The site on this winged helix-turn-helix transcriptional regulator, from Sphingomonadaceae, posed a problem of mixed chemistry. Its largely helical surface set acidic and basic side chains among histidines and small nonpolar patches, so a binder had to cover the patches while accommodating the charges beside them. No experiments were used; all structures and binding effects were computational predictions.

Target sequence: MCVETNLIGDVPLRQAESDEIFHHLTRRWVLQILMALNSRQMRFTCLRRAIPKVSANVLTARLRELETARLITRTNLPPPTVYQVYELGPLAQDLRPALDHLEHWKLHLSEFNRSTPLDDEQ

Starting nanobody (VHH) sequence: EVQLVESGGGLVQPGGSLRLSCAASGRTFSSNKMGWFRQAPGKGRELVASINSLGNLTYYPDSVEGRFTISRDNAKRMVYLQMNSLRAEDTAVYYCAADVYGYDPDFVGYWGQGTQVTVSS

Predicted starting complex, target first:
């Protein structure tokens, strides 16, 4: 049974900031972006291929939001190339085990949907 | 920046076993999701096993589950594939892969040179 407590205390300012950062994680496509970058750094076109249903405009907006929240970082590759890559940022490093578990679940879900036996007898 | 060298391939009879090894060198082995892909003649590369950086989450497609086991030793920078109850359809070139994402070979960050496994009577 839930026990009611009359204790009222101030919520630390850090909890309010963490709730704001956590709300970024609930935006559409954000989970898919983080799961892709959990495997390696990717440039924009690679992320679009990893998330084929996302539009370029939406992906651009999500990447800006995630960069501002420090969940991803954008870096320039050294010459001779002139393009940027995205990778998991400092605030997302502790998310990696959770992202691993989500990818693991997604892989097994794909196999469950392909449940045809290997035995091809008719 | 990551170099992968496979070993342990060869010729084996149906029902036999082989253990493949992959030695990794370079900057950050312990943070990589690793895997093994295989390519049969005239076919694309397909994932046969993957393992996360901690080594506690493994994945196998149904075609090899129960017969193949992936493992890693992060201190030695090694990834292994134990293959048991081998069948003729397991004949392929086997590739060690680093920075694996899902089952799609197009997203693999690094490949080894491959090692041939041939299962024939």
């Amino acid at each position: 049974m839930c026990v009611e407590t009359n204790l009222i205390g101030d919520v630390p300012l850090r909890q309010a900031e963490s709730d704001e950062i956590f709300h970024h994680l609930t935006r559409r496509w954000v989970l898919q972006i983080l799961m892709a970058l959990n495997s390696r750094q990717m440039r924009f076109t690679c992320l679009r291929r990893a998330i084929p249903k996302v539009s370029a405009n939406v992906l651009t907006a999500r990447l800006r939001e995630l960069e501002t929240a420090r969940l991803i970082t954008r870096t320039n590759l050294p010459p001779p190339t002139v393009y940027q890559v995205y990778e998991l940022g400092p605030l997302a490093q502790d998310l990696r085990p959770a992202l691993d578990h989500l990818e693991h679940w997604k892989l097994h879900l794909s196999e469950f949907n392909r449940s045809t036996p290997l035995d091809d007898e008719q | 920046e990551v170099q992968l060298v496979e070993s342990g391939g060869g010729l084996v009879q149906p029902g036999g076993s082989l253990r493949l090894s992959c030695a990794a060198s370079g900057r950050t082995f312990s943070s990589n999701k690793m895997g093994w892909f295989r390519q049969a003649p005239g076919k694309g590369r397909e994932l046969v096993a993957s393992i996360n950086s901690l080594g506690n989450l493994t994945y196998y497609p149904d075609s090899v589950e129960g017969r193949f086991t992936i493992s890693r030793d992060n201190a030695k920078r090694m990834v292994y594939l134990q293959m048991n109850s081998l069948r003729a359809e397991d004949t392929a070139v086997y590739y060690c892969a680093a920075d694996v994402y899902g089952y799609d070979p197009d997203f693999v960050g690094y490949w080894g040179q491959g090692t041939q496994v041939t299962v024939s009577s």

Residues are numbered sequentially along each chain, not by an antibody scheme, and all substitutions were in the binder. In the starting model, CDR1 formed a salt bridge with target E103, CDR2 lay along the helix from target D100 to E111, and CDR3 reached across to target M35, R40 and R49.

## Trial 1: L57P and G109S

Together, L57P in CDR2 and G109S in CDR3 were predicted to impair binding severely. Binder L57 had packed against target D100, H101 and H104, whereas G109 only grazed target R40. The variant had no reliable pose. Introducing proline and removing glycine both restrict the backbone, and either could have been responsible. The starting design was retained.

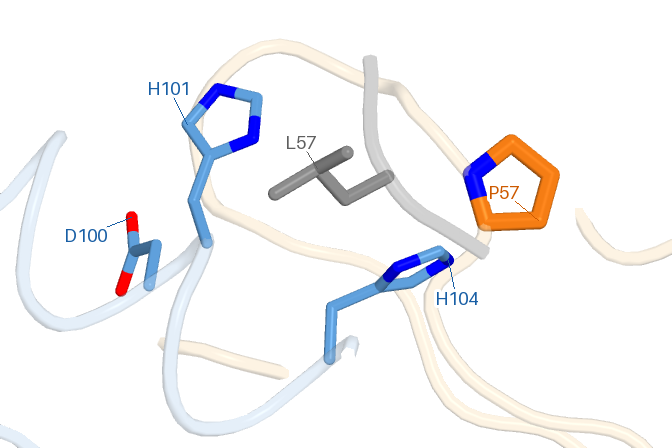
L57P is overlaid on the earlier pose near target D100, H101 and H104, with the old side chain gray, the new one orange and target residues blue. Here and below, any dashes link polar atoms that lie close in one sampled model; a bond that most other predictions lack is treated as absent in the text.

## Trial 2: S50W

S50W in CDR2 was predicted to improve binding. The serine had scarcely reached target L107, but tryptophan packed against target E103, H104 and L107. Binder K33 also gained a hydrogen bond to target S39, and binder N52 gained packing on target D100. The broad indole ring probably filled space left empty beside the helix. This variant became the best design so far.

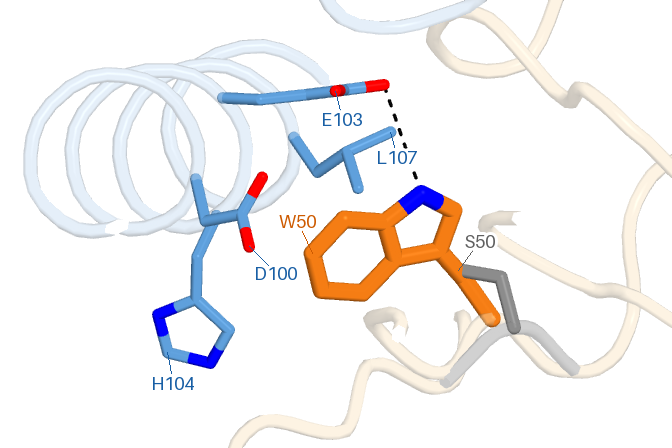
S50W is shown with target D100, E103, H104 and L107.

## Trial 3: Y101L

The CDR3 substitution Y101L was predicted to be neutral. Leucine preserved the tyrosine's packing on target A36 and S39 but did not reach M35. A smaller hydrophobic side chain apparently served about as well on this patch. With no advantage to the change, tyrosine was kept.

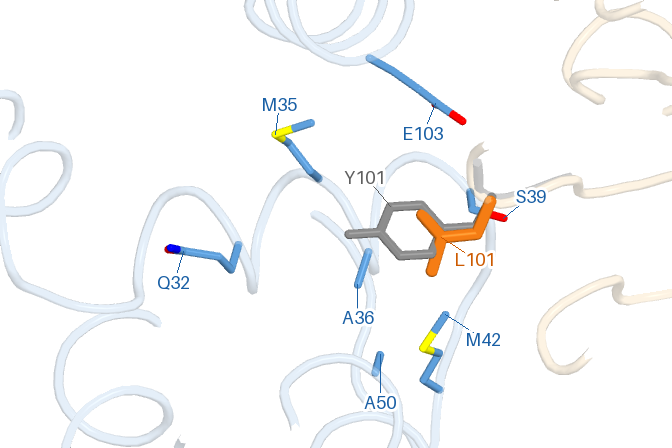
Y101L is shown with target M35, A36 and S39.

## Trial 4: Y101W and F107Y

Combining Y101W and F107Y in CDR3 produced a large predicted loss. Tryptophan kept the tyrosine's packing, reached target A50 and hydrogen-bonded to the backbone of target M35. At binder position 107, tyrosine bonded to the backbone of target R49, but the backbone hydrogen bond to target R40 and the packing on C46 disappeared. The extra bulk may have displaced the loop, although neither substitution was isolated. Both were discarded.

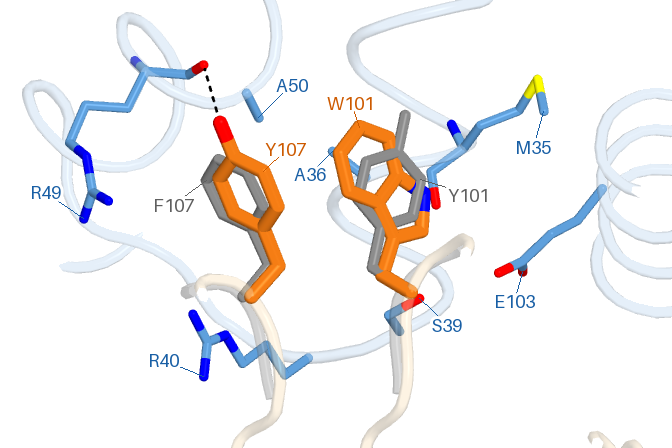
Y101W and F107Y are shown with target M35, R40, R49 and A50.

## Trial 5: D99N and G102D

D99N and G102D, both in CDR3, were predicted to be strongly deleterious as a pair, and no dependable pose emerged. Binder D99 had rested against target R40, and the backbone of G102 had hydrogen-bonded to target E103. Removing a negative charge near arginine or adding one near glutamate could each have been costly. Neither change was kept.

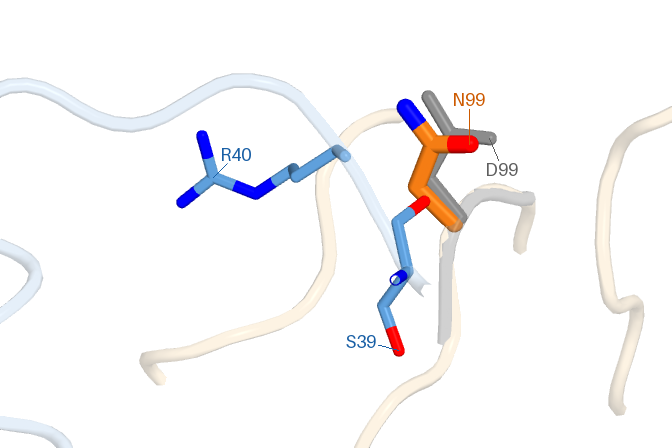
D99N is overlaid on the earlier pose beside target S39 and R40.

## Trial 6: Y59I and F107N

Predicted affinity was far lower with Y59I in CDR2 and F107N in CDR3. Binder Y59 had packed on target L107 and H108 and bonded to E111, while F107 had covered target C46, R49 and A50. The variant could not be placed with confidence, perhaps because two separate patches lost their aromatic cover at once. It was set aside.

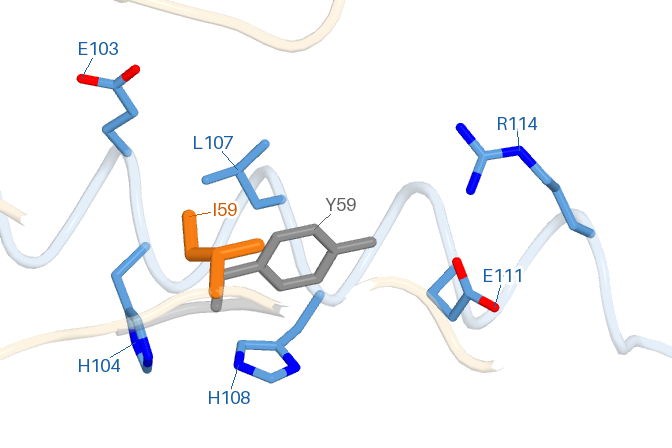
Y59I is overlaid on the earlier pose near target L107, H108 and E111.

## Trial 7: T58I and Y59D

The neighboring CDR2 substitutions T58I and Y59D were predicted to be very harmful. Isoleucine preserved the backbone hydrogen bond to target H104. Aspartate also touched H104 but gave up the tyrosine's contacts with target L107, H108 and E111. Binder D62 lost its bond to target E111, while framework L47 and P61 met target F112, suggesting a shifted pose. A short acid plausibly suited this leucine and glutamate surface poorly, though T58I may have contributed. Both were dropped.

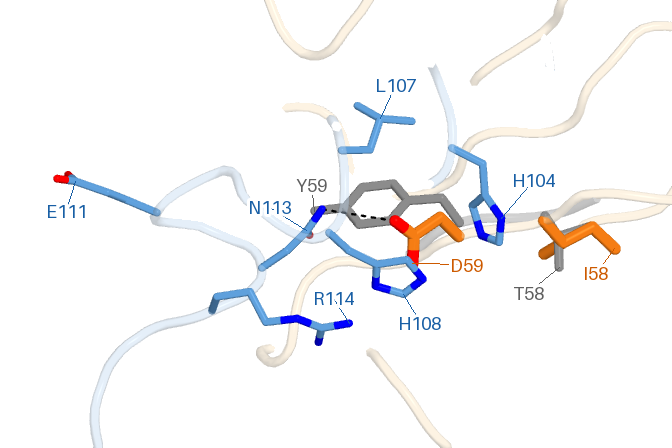
T58I and Y59D are shown with target H104, L107, H108 and E111.

## Trial 8: Y59F and V100L

Y59F in CDR2 with V100L in CDR3 gave a predicted gain. Phenylalanine packed on target L107, H108 and E111 without the tyrosine's hydrogen bond, and binder Y103 gained a bond to target E111. Leucine kept the valine's backbone bond to target S39. The hydroxyl at binder position 59 thus seemed dispensable, but the gain could not be assigned to either substitution. Both entered the best design so far.

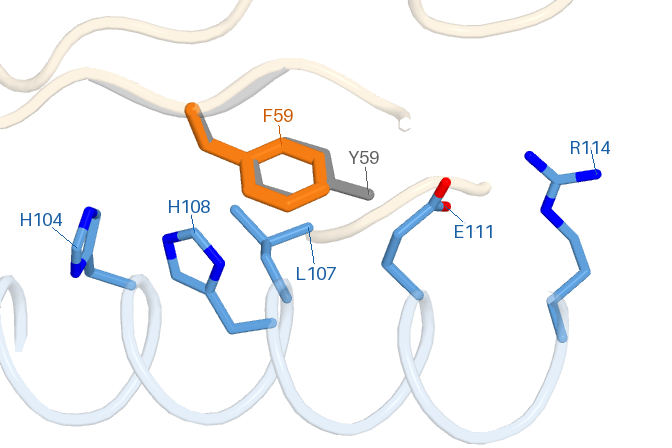
Y59F is shown with target L107, H108 and E111.

## Trial 9: Y103E and F107L

Y103E and F107L in CDR3 were jointly predicted to be beneficial. Binder E103 exchanged the tyrosine's contacts with target L107, S110 and E111 for a salt bridge with target R114. Binder L107 lost target C46 but retained the backbone bond to R40 and packing on R49 and A50. Binder D104 also gained a salt bridge with target R49. Better charge pairing was a likely explanation, although the individual contributions were unresolved. Both substitutions were carried forward.

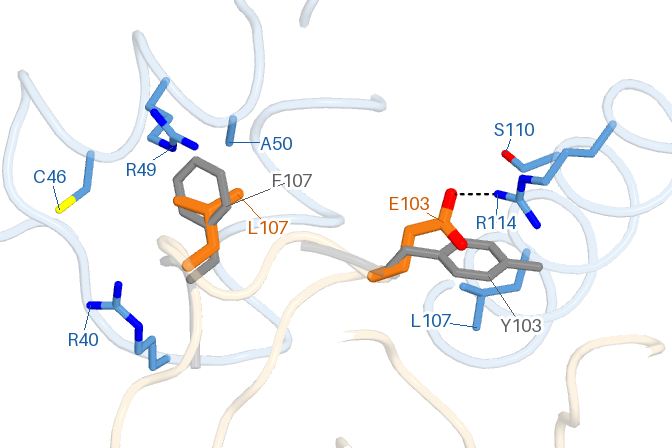
Y103E and F107L are shown with target R40, R49, A50 and R114.

## Trial 10: L57N and Y101F

With L57N in CDR2 and Y101F in CDR3, predicted affinity was much lower. Asparagine replaced the leucine's packing with hydrogen bonds to target H101 and H104, while phenylalanine retained all the tyrosine's packing partners. Binder W50 lost its hydrogen bond to target E103. These contacts cast more suspicion on L57N without proving it responsible. The pair was rejected.

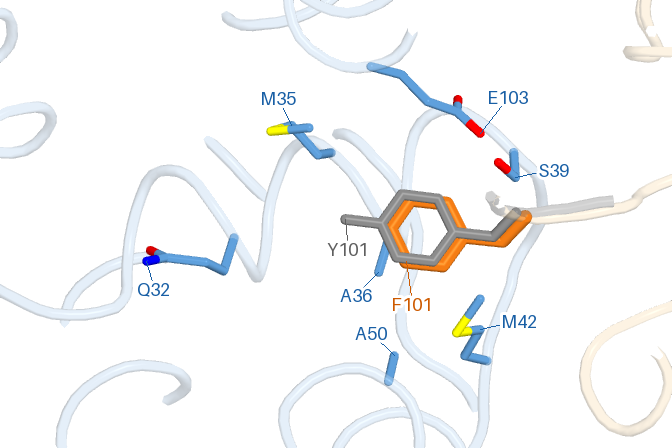
Y101F is shown with target M35, A36, S39, A50 and E103.

## Trial 11: K33R and D106S

K33R in CDR1 and D106S in CDR3 were together predicted to impair binding. Arginine maintained the lysine's salt bridges with target D100 and E103. Serine left only a backbone hydrogen bond to target R49, whose salt bridges with binder D104 and D106 both vanished. Binder L100 also lost its bond to target S39. Weaker charge pairing may explain the result, though arginine's bulk could have mattered too. Neither was adopted.

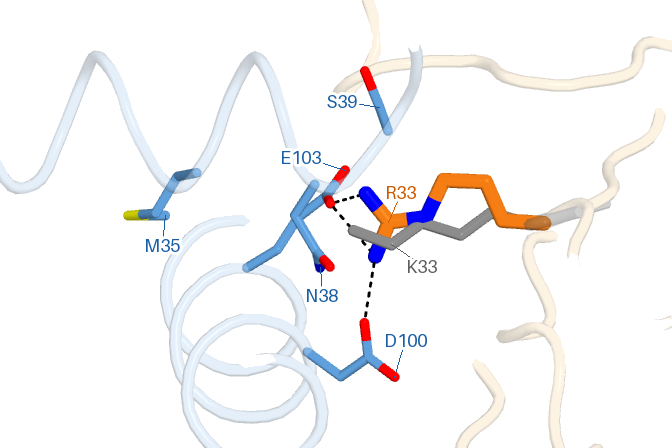
K33R is shown with target S39, D100 and E103.

## Trial 12: E103Y and L107Y

A large predicted loss followed E103Y and L107Y in CDR3. Restoring binder Y103 recovered contacts with target L107, S110 and E111 but removed the salt bridge to R114. Binder Y107 added packing on target C46 and bonds to the backbone of R49 and A50, yet binder D104 lost its bridge to target R49. The new contacts apparently could not offset the lost ion pairs, and the variant was discarded.

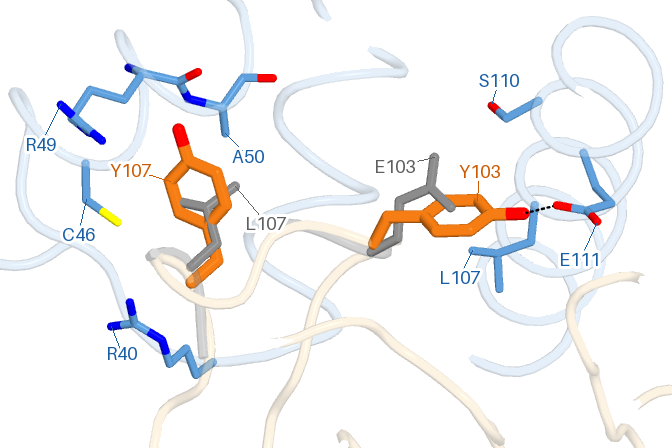
E103Y and L107Y are shown with target C46, R49, A50, S110 and E111.

## Trial 13: L57N

L57N alone was predicted to be strongly deleterious. A hydrogen bond to target H104 replaced the leucine's packing on target D100, H101 and H104. Binder K33 lost its bridge to target D100, and binder W50 its bond to target E103. Leucine, which was retained, probably helped seat these neighbors. L57N could therefore account for the loss in trial 10, leaving the effect of Y101F unknown.

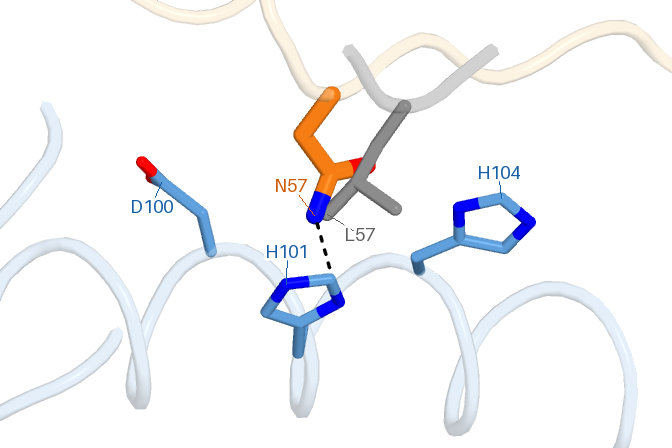
L57N is shown with target D100, H101 and H104.

## Trial 14: S31I and D99L

S31I in CDR1 with D99L in CDR3 was predicted to impair binding greatly. Neither residue at binder position 31 made a persistent target contact, and L99 packed on target R40 as aspartate had. Only the bond from binder D62 to target S115 was lost. The contacts did not explain so large an effect, although removing an acid beside arginine may have contributed. Both were rejected.

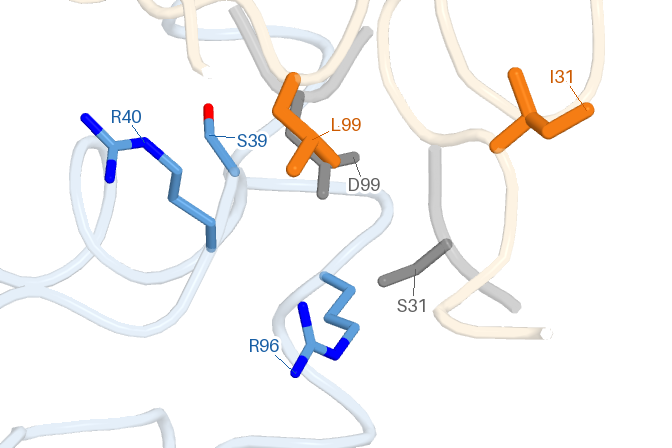
S31I and D99L are shown with target S39, R40 and R96.

## Trial 15: Y101K

The CDR3 substitution Y101K was predicted to be very harmful. Lysine still touched target A36 and A50 but lost M35, S39 and E103, and brought a positive charge near target K106. The bridge from binder D104 to target R49 also disappeared. Since leucine had been tolerated in an earlier design, charge was a likelier cause than loss of the ring. Tyrosine stayed.

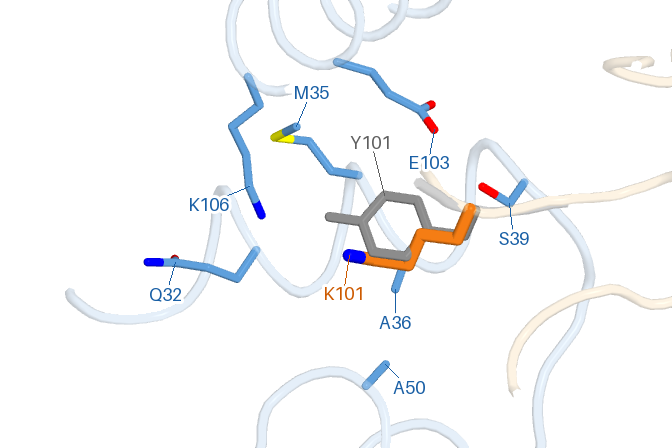
Y101K is shown with target M35, A36, A50 and K106.

## Trial 16: F59K

F59K in CDR2 lowered predicted affinity. Lysine kept packing on target L107 and H108, reached H104 and hydrogen-bonded to H108, but lost the phenylalanine's contact with target E111 and formed no salt bridge there. A flexible, charged chain probably covered this surface less well than a ring. Phenylalanine was kept.

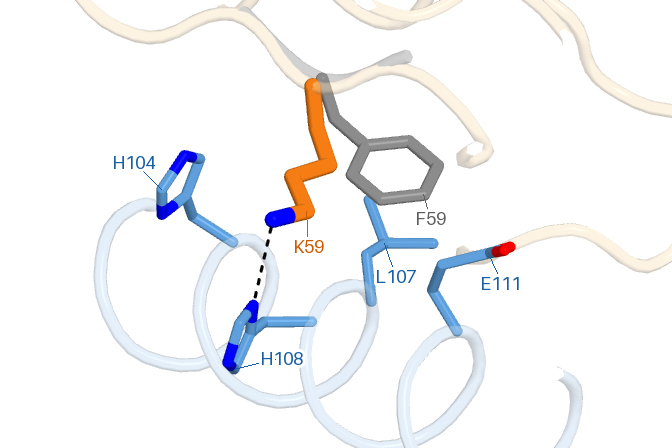
F59K is shown with target H104, L107, H108 and E111.

## The resulting design

The best design overall came from trial 9 and carried S50W, Y59F, V100L, Y103E and F107L. Its interface was modelled with confidence, and its predicted affinity was far higher than that of the starting design.

Final sequence: EVQLVESGGGLVQPGGSLRLSCAASGRTFSSNKMGWFRQAPGKGRELVAWINSLGNLTFYPDSVEGRFTISRDNAKRMVYLQMNSLRAEDTAVYYCAADLYGEDPDLVGYWGQGTQVTVSS

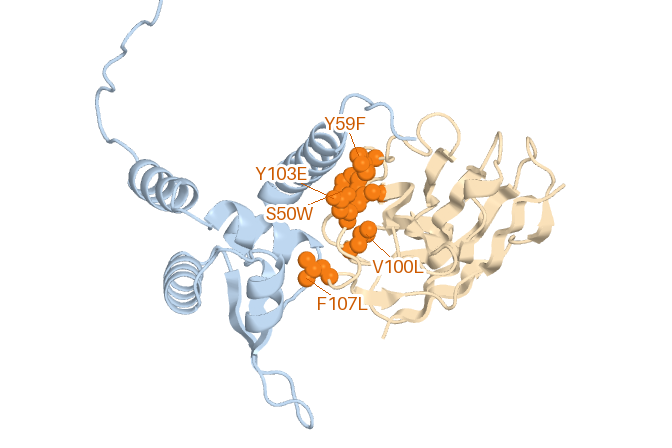
The final complex is shown with the target pale blue, the binder pale orange and side chains differing from the start as orange spheres.

The predictions favored hydrophobic cover along the target helix from D100 to E111, supplied by tryptophan at binder position 50, leucine at 57 and an aromatic ring at 59. They also favored an uncharged, hydrophobic side chain at binder position 101, over target A36 and S39. Leucine at binder position 107 accompanied a predicted gain and tyrosine accompanied losses, but always alongside another substitution.

Around this packing, the favored design paired opposite charges: binder K33 with target D100 and E103, binder D104 and D106 with target R49, and binder E103 with target R114. The predictions argued most directly against asparagine at binder position 57 and lysine at 59 or 101, and more tentatively against removing the CDR3 acids. New hydrogen bonds were generally a poor trade when they cost packing or salt bridges.